# Side-chain swaps in a minibinder against a DUF2188 protein

The target was a DUF2188 domain-containing protein from Caulobacteraceae.

Target sequence: MPTVISVAPEGEGWAVRCPEFENAMIFKSGARAEAAARRLAQRFGRAGRPCVLELRLRNGDVAGRFLCPAEQSLDPARSRAA

Starting binder sequence: SDESFLRFLEHLDIYRIDIFPSGDYYIVDVLAVFKDDPTGEKHELTLIATESQLKVVIAQAKKVPGAIIRHFN

Backbone model:
């Protein structure tokens, strides 16, 4: 079951949450929260961890769910260049 | 757990934190960039932290030379 990274309104801001972390990242806008959540998903993918990015609207309804597939590297020599 | 919290923070280079005590916890405003982000996009975010978690955030920020750490009352 892939990890869900969620972007949702929380208080006066927007929270990025992941079940593996106890704390949320709180942003002033949904666009900023979404940008950070996409970066986190990309980092999970590079670590071989697929995830689902769940974006919610201000009213709490789901705007969309996006599968972020894992990246795999079978060539350790390329990690030096990256 | 604090290990889980630390692994979360390892995705970030932290350039500034502002620390506000709030009852039994701390509100921590963070200016950070995701490691390996070629754009260098800056993110302004807030963490809600226990005292032990705050120590972890401070330690992470100290890894970046010139990071600004400000304590408020």
């Amino acid at each position: 079951m892939p990890t869900v990274i969620s972007v949702a309104p929380e208080g006066e801001g927007w929270a990025v949450r992941c079940p593996e972390f106890e704390n949320a990242m709180i942003f002033k806008s949904g666009a900023r929260a979404e940008a950070a959540a996409r970066r986190l998903a990309q980092r999970f993918g590079r670590a071989g961890r697929p995830c689902v990015l769940e974006l919610r609207l201000r009213n709490g309804d789901v705007a969309g769910r996006f599968l972020c597939p894992a990246e795999q590297s079978l060539d350790p020599a390329r990690s030096r260049a990256a | 757990s604090d290990e889980s919290f630390l692994r979360f923070l390892e995705h970030l280079d932290i350039y500034r934190i502002d620390i506000f005590p709030s009852g039994d916890y701390y509100i921590v405003d963070v200016l950070a960039v995701f490691k390996d982000d070629p754009t260098g996009e800056k993110h302004e975010l807030t963490l809600i932290a226990t005292e032990s978690q705050l120590k972890v955030v401070i330690a992470q920020a100290k890894k970046v030379p010139g990071a600004i750490i400000r304590h408020f009352n």

All structures and binding outcomes described here were predicted by computer, not measured.

1. The first mutant carried Leu45Phe, in the binder's third strand, where the leucine lay against target Met25 and Phe27. It came out far ahead in the prediction and replaced the starting design as the incumbent, the best design so far and the base for further swaps. Phe45 kept the same partners, so the larger aromatic side chain probably filled this hydrophobic patch more fully.

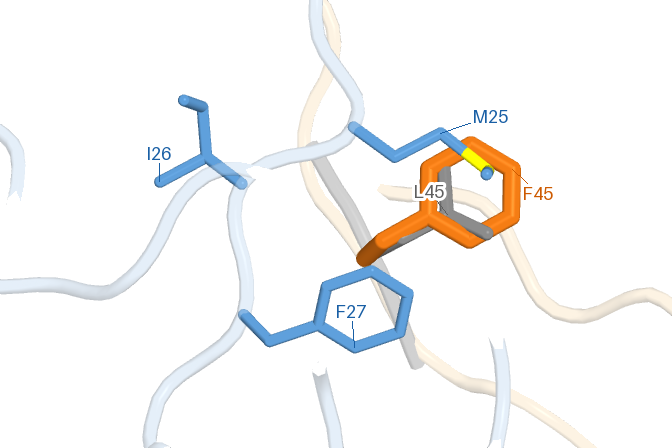
Leu45Phe, with the old side chain in gray, the new one in orange, and target Met25, Ile26 and Phe27 in blue. Dashes in these pictures mark polar contacts in a single prediction; the discussion ignores those that don't recur across predictions.

2. Phe34Tyr added a hydroxyl to a second-strand ring that rested on Ala36, Arg39, Leu40 and Arg43 of the target's helix. The swap was computed to be strongly unfavorable and was dropped. The binder could no longer be placed reliably on the target. A likely reason is that the site had neither room nor a hydrogen-bond partner for the hydroxyl.

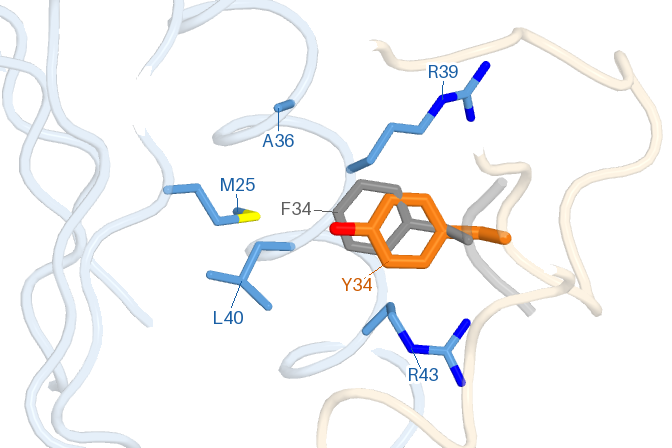
Phe34Tyr with target Ala36, Arg39, Leu40 and Arg43.

3. Lys35Asp reversed the charge of a binder loop residue whose backbone was hydrogen-bonded to target Arg43. This mutant came out far behind the incumbent in the prediction. A salt bridge to Arg43 replaced the backbone bond, and binder Asp36 formed another with target Arg46. However, binder His11 lost target Leu40, and binder Asp2 sat near the like-charged target Glu22. The new salt bridges may have come at the price of a poorer overall fit.

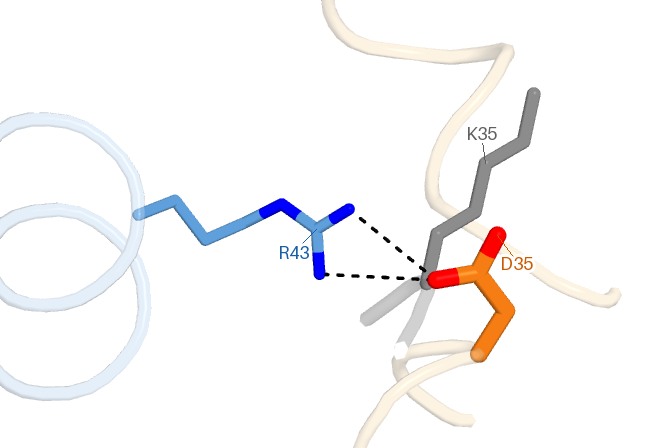
Lys35Asp beside target Arg43.

4. In the binder's first helix, His11Gln replaced a ring that touched target Leu40, Arg43 and Phe44 and hydrogen-bonded to Arg43. The prediction was about level, so the incumbent stayed. Glutamine gave up Leu40 and Phe44 but still lay against Arg43 and bonded to it, suggesting that the arginine was the more important partner.

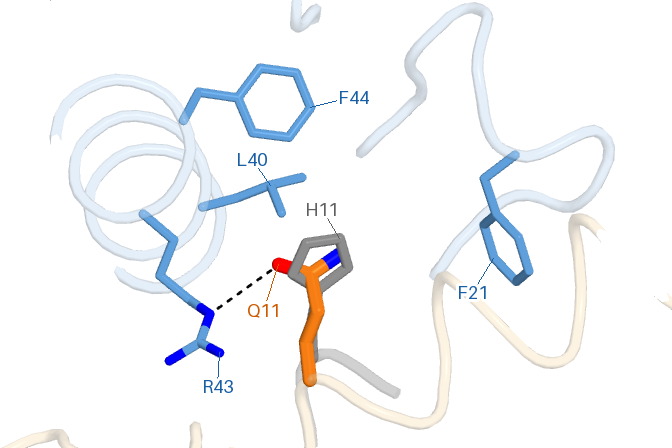
His11Gln with target Phe21, Leu40, Arg43 and Phe44.

5. Ala49Val enlarged a third-strand residue that had no consistent contact with the target. The swap was computed to be favorable, and this mutant became the incumbent. Val49 only grazed target Asn23, which hardly explains the gain. Valine's preference for strands may have steadied this part of the binder.

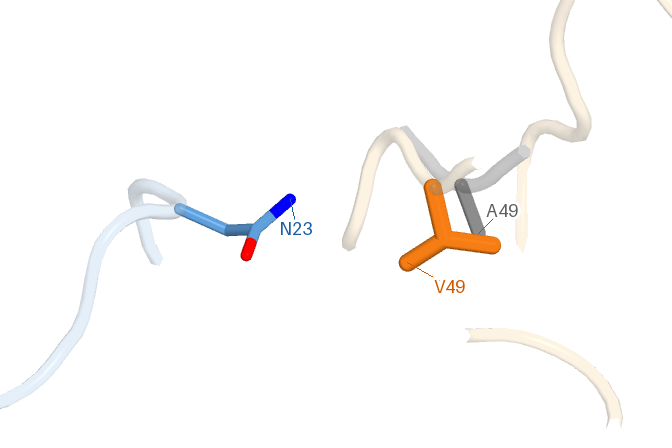
Ala49Val near target Asn23.

6. Phe8Leu removed a first-helix ring that sat against target Phe21, Met25 and Leu40. The mutant came out roughly even in the prediction and was not kept. Leu8 held Phe21 and Met25 but not Leu40, and binder Phe5 and Leu47 both lost Phe21. In possible compensation, binder Ser4 bonded to the backbone of target Glu22, and binder Arg7 settled against Phe21.

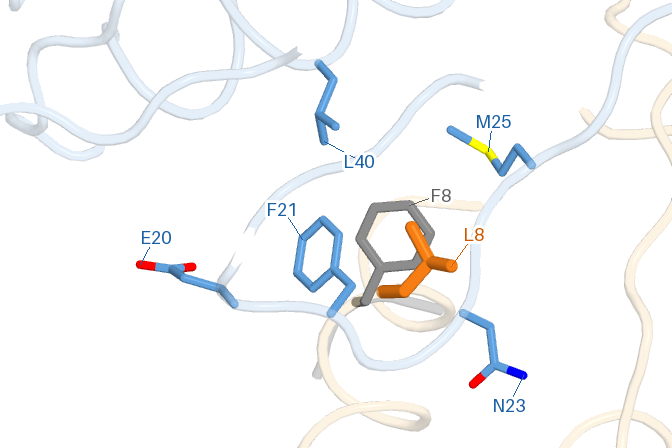
Phe8Leu with target Phe21, Met25 and Leu40.

7. Glu41Tyr altered a binder loop residue that only brushed target Ala35 in the incumbent. It was computed to be neutral, and glutamate stayed. The tyrosine leaned on target Ala35 and Arg39, while binder Asp37 stopped packing against Arg39, so one contact seems to have been traded for another.

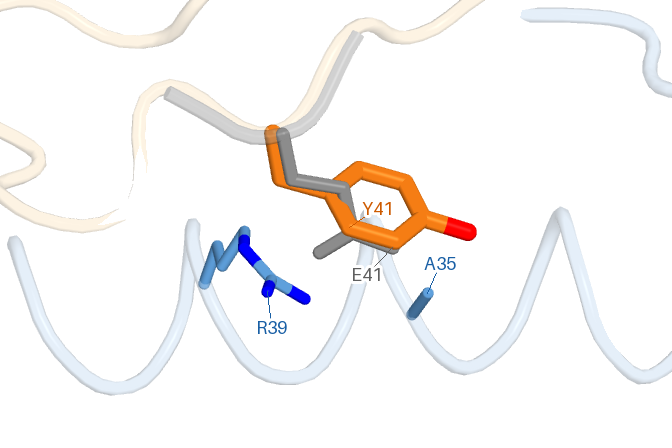
Glu41Tyr with target Ala35 and Arg39.

8. Phe5Leu shrank a first-helix side chain that contacted target Phe21 and Asn23. The predicted outcome hardly moved, leaving the incumbent in place. Leu5 just reached Asn23, and binder Leu47 also lost its contact with Phe21. The ring's packing was apparently dispensable.

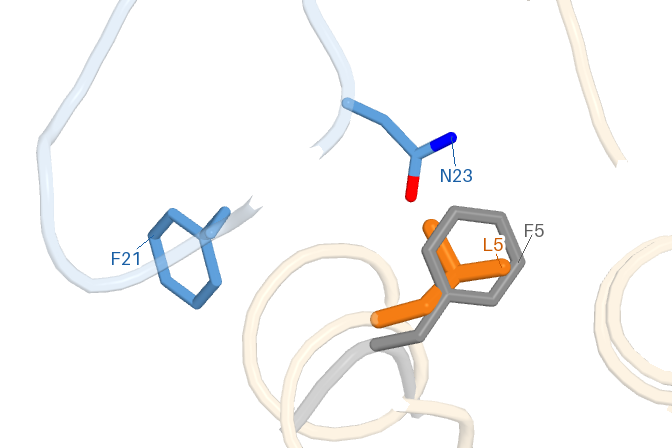
Phe5Leu with target Phe21 and Asn23.

9. Phe8Tyr put a hydroxyl on the binder ring facing target Phe21, Met25 and Leu40. This mutant came out behind in the prediction and was set aside. Tyr8 retained only Phe21 and Met25, and binder Phe5 and Leu47 parted from Phe21. Leucine had suffered the same losses without penalty, so the difference may lie in a polar group entering a greasy site, or in the absence of the contacts gained alongside leucine.

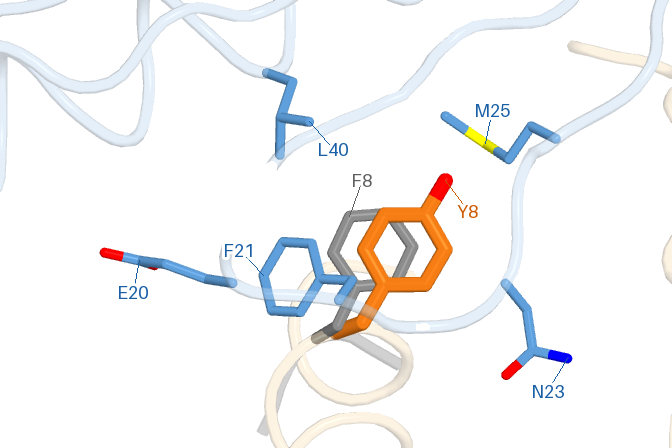
Phe8Tyr with target Phe21, Met25 and Leu40.

10. Phe8Met exchanged the same ring, with its contacts to target Phe21, Met25 and Leu40, for a flexible nonpolar chain. The prediction showed little difference, and the incumbent stood. Met8 touched only Phe21. Taken with leucine and tyrosine, this suggested that being nonpolar mattered more here than being aromatic.

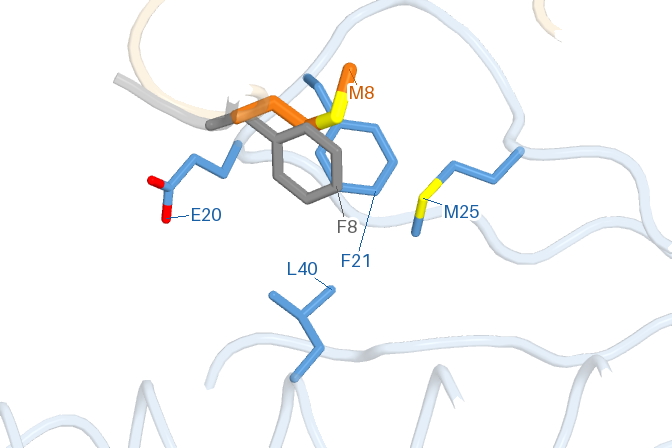
Phe8Met with target Glu20, Phe21, Met25 and Leu40.

11. His11Asp/Phe34Tyr/Asp37Tyr changed three binder residues facing the target's helix. His11 had contacted target Leu40, Arg43 and Phe44; Phe34 had covered Ala36, Arg39, Leu40 and Arg43; and the loop residue Asp37 had formed a salt bridge with Arg39. The combination was computed to be highly unfavorable and was discarded. No dependable binding arrangement emerged. Phe34Tyr had done as much alone, so the other swaps could not be judged.

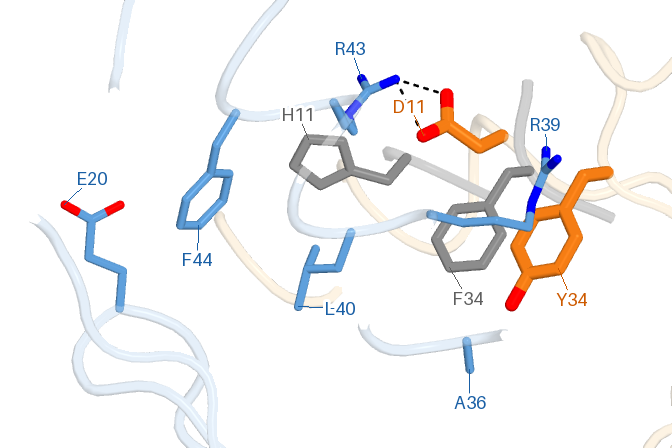
Phe34Tyr and His11Asp with target Ala36, Arg39, Leu40, Arg43 and Phe44.

12. Phe5Asn/His43Glu/Ile48Ser spanned the binder's first helix and third strand. Phe5 had touched target Phe21 and Asn23, His43 had rested on target Ala35 and Ala36, and the Ile48 backbone had bonded to Asn23. The mutant fell far behind the incumbent in the prediction. Ser48 kept the backbone bond, but Asn5 turned to target Glu22 and Glu43 paired with target Arg32. Other new contacts appeared, while binder Phe8 lost target Leu40, Leu47 lost Phe21, and Ser1 lost its backbone bond to Glu22. Polar contacts perhaps made a poor substitute for packing, though no single swap could be blamed.

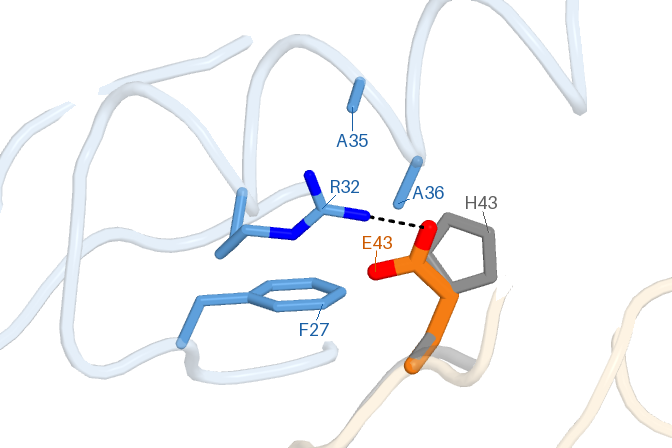
His43Glu with target Phe27, Arg32, Ala35 and Ala36.

13. Phe45Tyr added a hydroxyl to the third-strand ring lying on target Met25 and Phe27. It was computed to be strongly unfavorable, and phenylalanine stayed. Tyr45 kept both partners, and the only loss was between binder Leu47 and target Phe21, as also seen in neutral mutants. The contacts thus did not explain the drop, but the cost of burying a hydroxyl might.

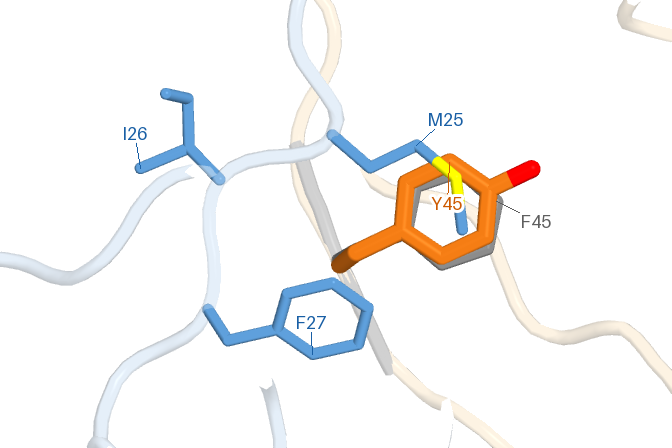
Phe45Tyr with target Met25, Ile26 and Phe27.

14. His11Trp enlarged the binder ring that met target Leu40, Arg43 and Phe44 and bonded to Arg43. The prediction put it behind the incumbent. Tryptophan touched the same residues without the hydrogen bond. Despite new polar contacts elsewhere, binder Lys35 lost its backbone bond to Arg43, and binder Phe34 and Phe5 lost target Ala36 and Phe21, respectively. Since glutamine had been tolerated, the bulkier ring probably disturbed the bonding around Arg43.

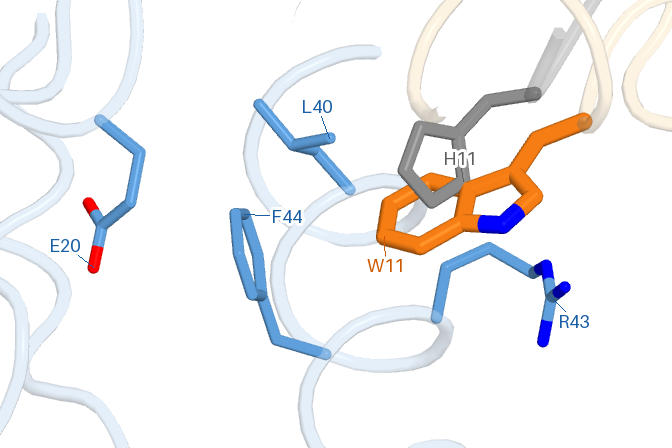
His11Trp with target Leu40, Arg43 and Phe44.

15. Phe5Leu/Phe8Leu/Tyr15Leu replaced three aromatic binder residues. Phe5 had contacted target Phe21 and Asn23, and Phe8 target Phe21, Met25 and Leu40, while Tyr15, in the first strand, had no lasting partner on the target. The mutant came out ahead in the prediction and became the incumbent. Leu5 lay on Asn23, Leu8 lay on Phe21 and Met25, and Leu15 stayed out of the interface. Binder Leu47 lost Phe21, but binder Ser4 bonded to the backbone of target Glu22, and binder Arg7 gained a salt bridge to target Glu20 and a bond to its backbone. Each helix swap had been neutral alone, so the gain may reflect their pairing, Tyr15Leu, or all three.

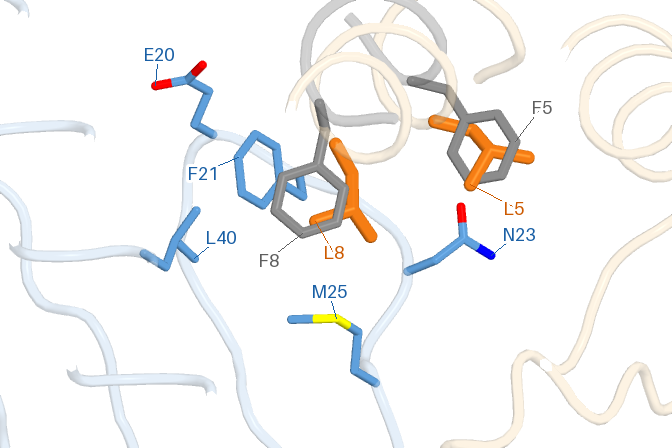
Phe8Leu and Phe5Leu with target Glu20, Phe21, Asn23, Met25 and Leu40.

16. Leu5Ile moved the branch point of the binder side chain resting on target Asn23. The swap was computed to make little difference and was not adopted. Ile5 still met Asn23, although the salt bridge from binder Arg7 to target Glu20 disappeared. Neither that bridge nor the exact side-chain shape seemed essential.

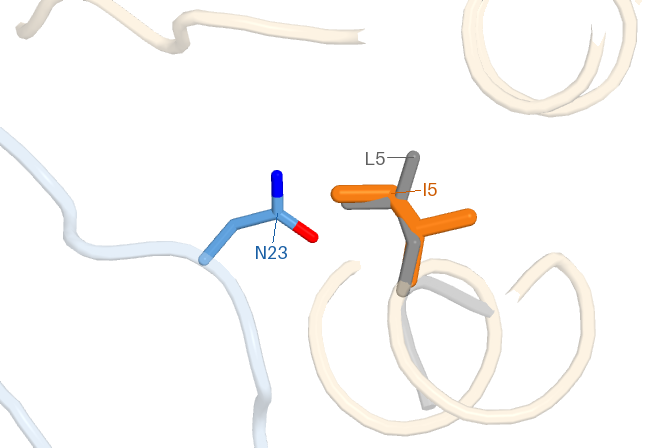
Leu5Ile beside target Asn23.

17. In Ser1Phe/Leu8Gln/Phe34Tyr, the binder's terminal serine had made a backbone bond to target Glu22, Leu8 had touched target Phe21 and Met25, and Phe34 had covered target Ala36, Arg39, Leu40 and Arg43. This mutant came out far behind in the prediction and was dropped. Its position on the target was too uncertain to read contacts from. Phe34Tyr could again account for the result, masking any effect of the other swaps.

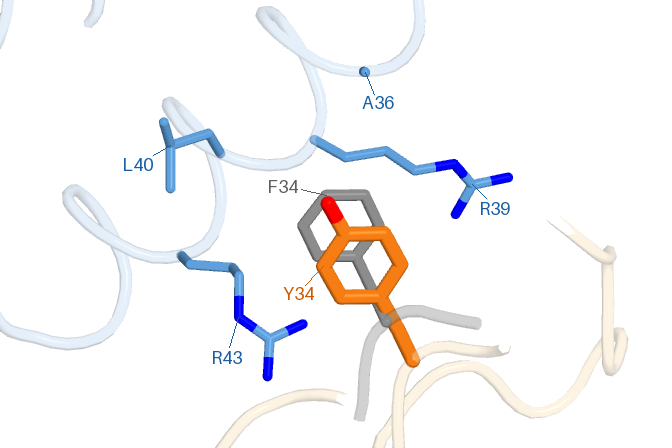
Phe34Tyr with target Ala36, Arg39, Leu40 and Arg43.

18. Asp2Asn/Leu5Ile/Val64Thr combined a swap at the leucine touching target Asn23 with swaps at two binder residues lacking regular target contact, one in the first helix and one in a loop. The prediction was about even, and the incumbent remained. Ile5 skimmed Asn23, Asn2 and Thr64 found no stable target partner, and binder Arg7 again lost its salt bridge to target Glu20. The added swaps appeared to change little relative to Leu5Ile alone.

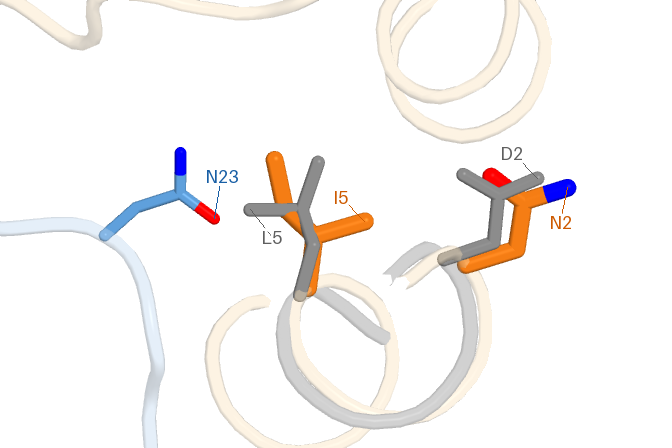
Leu5Ile and Asp2Asn with target Asn23.

19. Thr39Val replaced a hydroxyl with a methyl group in a binder loop residue that lightly touched target Arg39. It was computed to be neutral and was not carried forward. Val39 had no persistent target contact, and the bridge between binder Arg7 and target Glu20 was lost. This peripheral position probably contributed little.

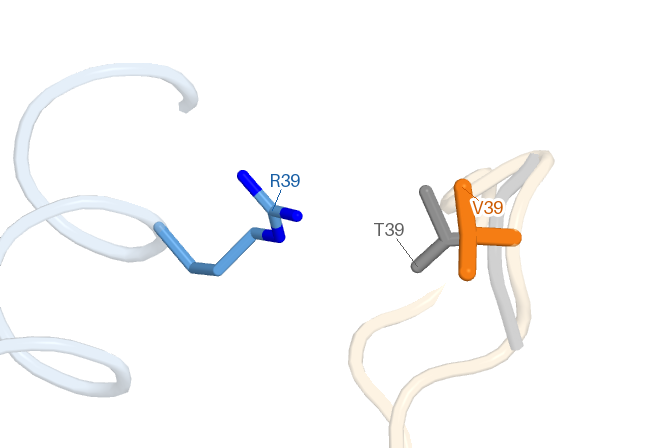
Thr39Val near target Arg39.

The best design overall was mutant 15, which carried Phe5Leu/Phe8Leu/Tyr15Leu/Leu45Phe/Ala49Val relative to the start. It came out far ahead of the starting design in the prediction, with a confidently modelled interface.

Final binder sequence: SDESLLRLLEHLDILRIDIFPSGDYYIVDVLAVFKDDPTGEKHEFTLIVTESQLKVVIAQAKKVPGAIIRHFN

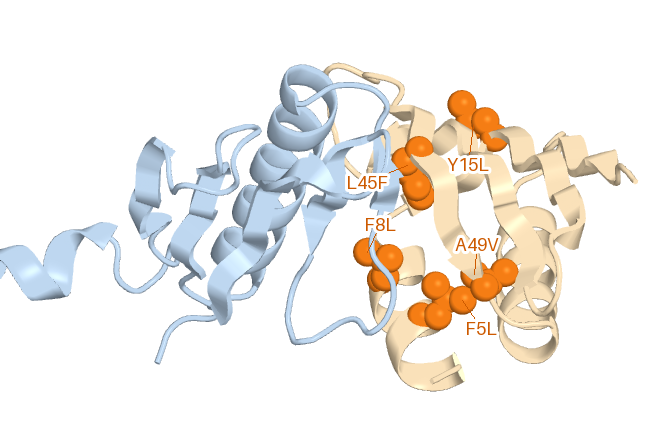
The whole final complex, with the target in pale blue, the binder in pale orange, and side chains that differ from the start as orange spheres.

Against this target, the predictions favored two phenylalanine anchors: binder Phe45 on target Met25 and Phe27, and binder Phe34 on target Ala36, Arg39, Leu40 and Arg43. Near Phe45, the binder's third strand made backbone bonds from Thr46 to target Ile26 and from Ile48 to target Asn23, and it laid His43 on target Ala35 and Ala36 and Leu47 on target Met25. Valine was preferred to alanine at binder position 49.

Around target Arg43, the predictions favored a moderately sized hydrogen-bonding residue at binder position 11, either histidine or glutamine, and keeping Lys35 with its backbone bond. Binder position 8, facing target Phe21, suited a nonpolar side chain such as leucine, phenylalanine or methionine, while position 5 accepted phenylalanine, leucine or isoleucine. Leucines at 5, 8 and 15 were favorable as a set.

The predictions argued against tyrosine at binder position 34 or 45 and aspartate at 35, and less strongly against tyrosine at 8 and tryptophan at 11. Mutants that gained salt bridges while losing packing on the target's helix came out behind, so the favored approach was to preserve the nonpolar fit and backbone hydrogen bonds before adding charge pairs.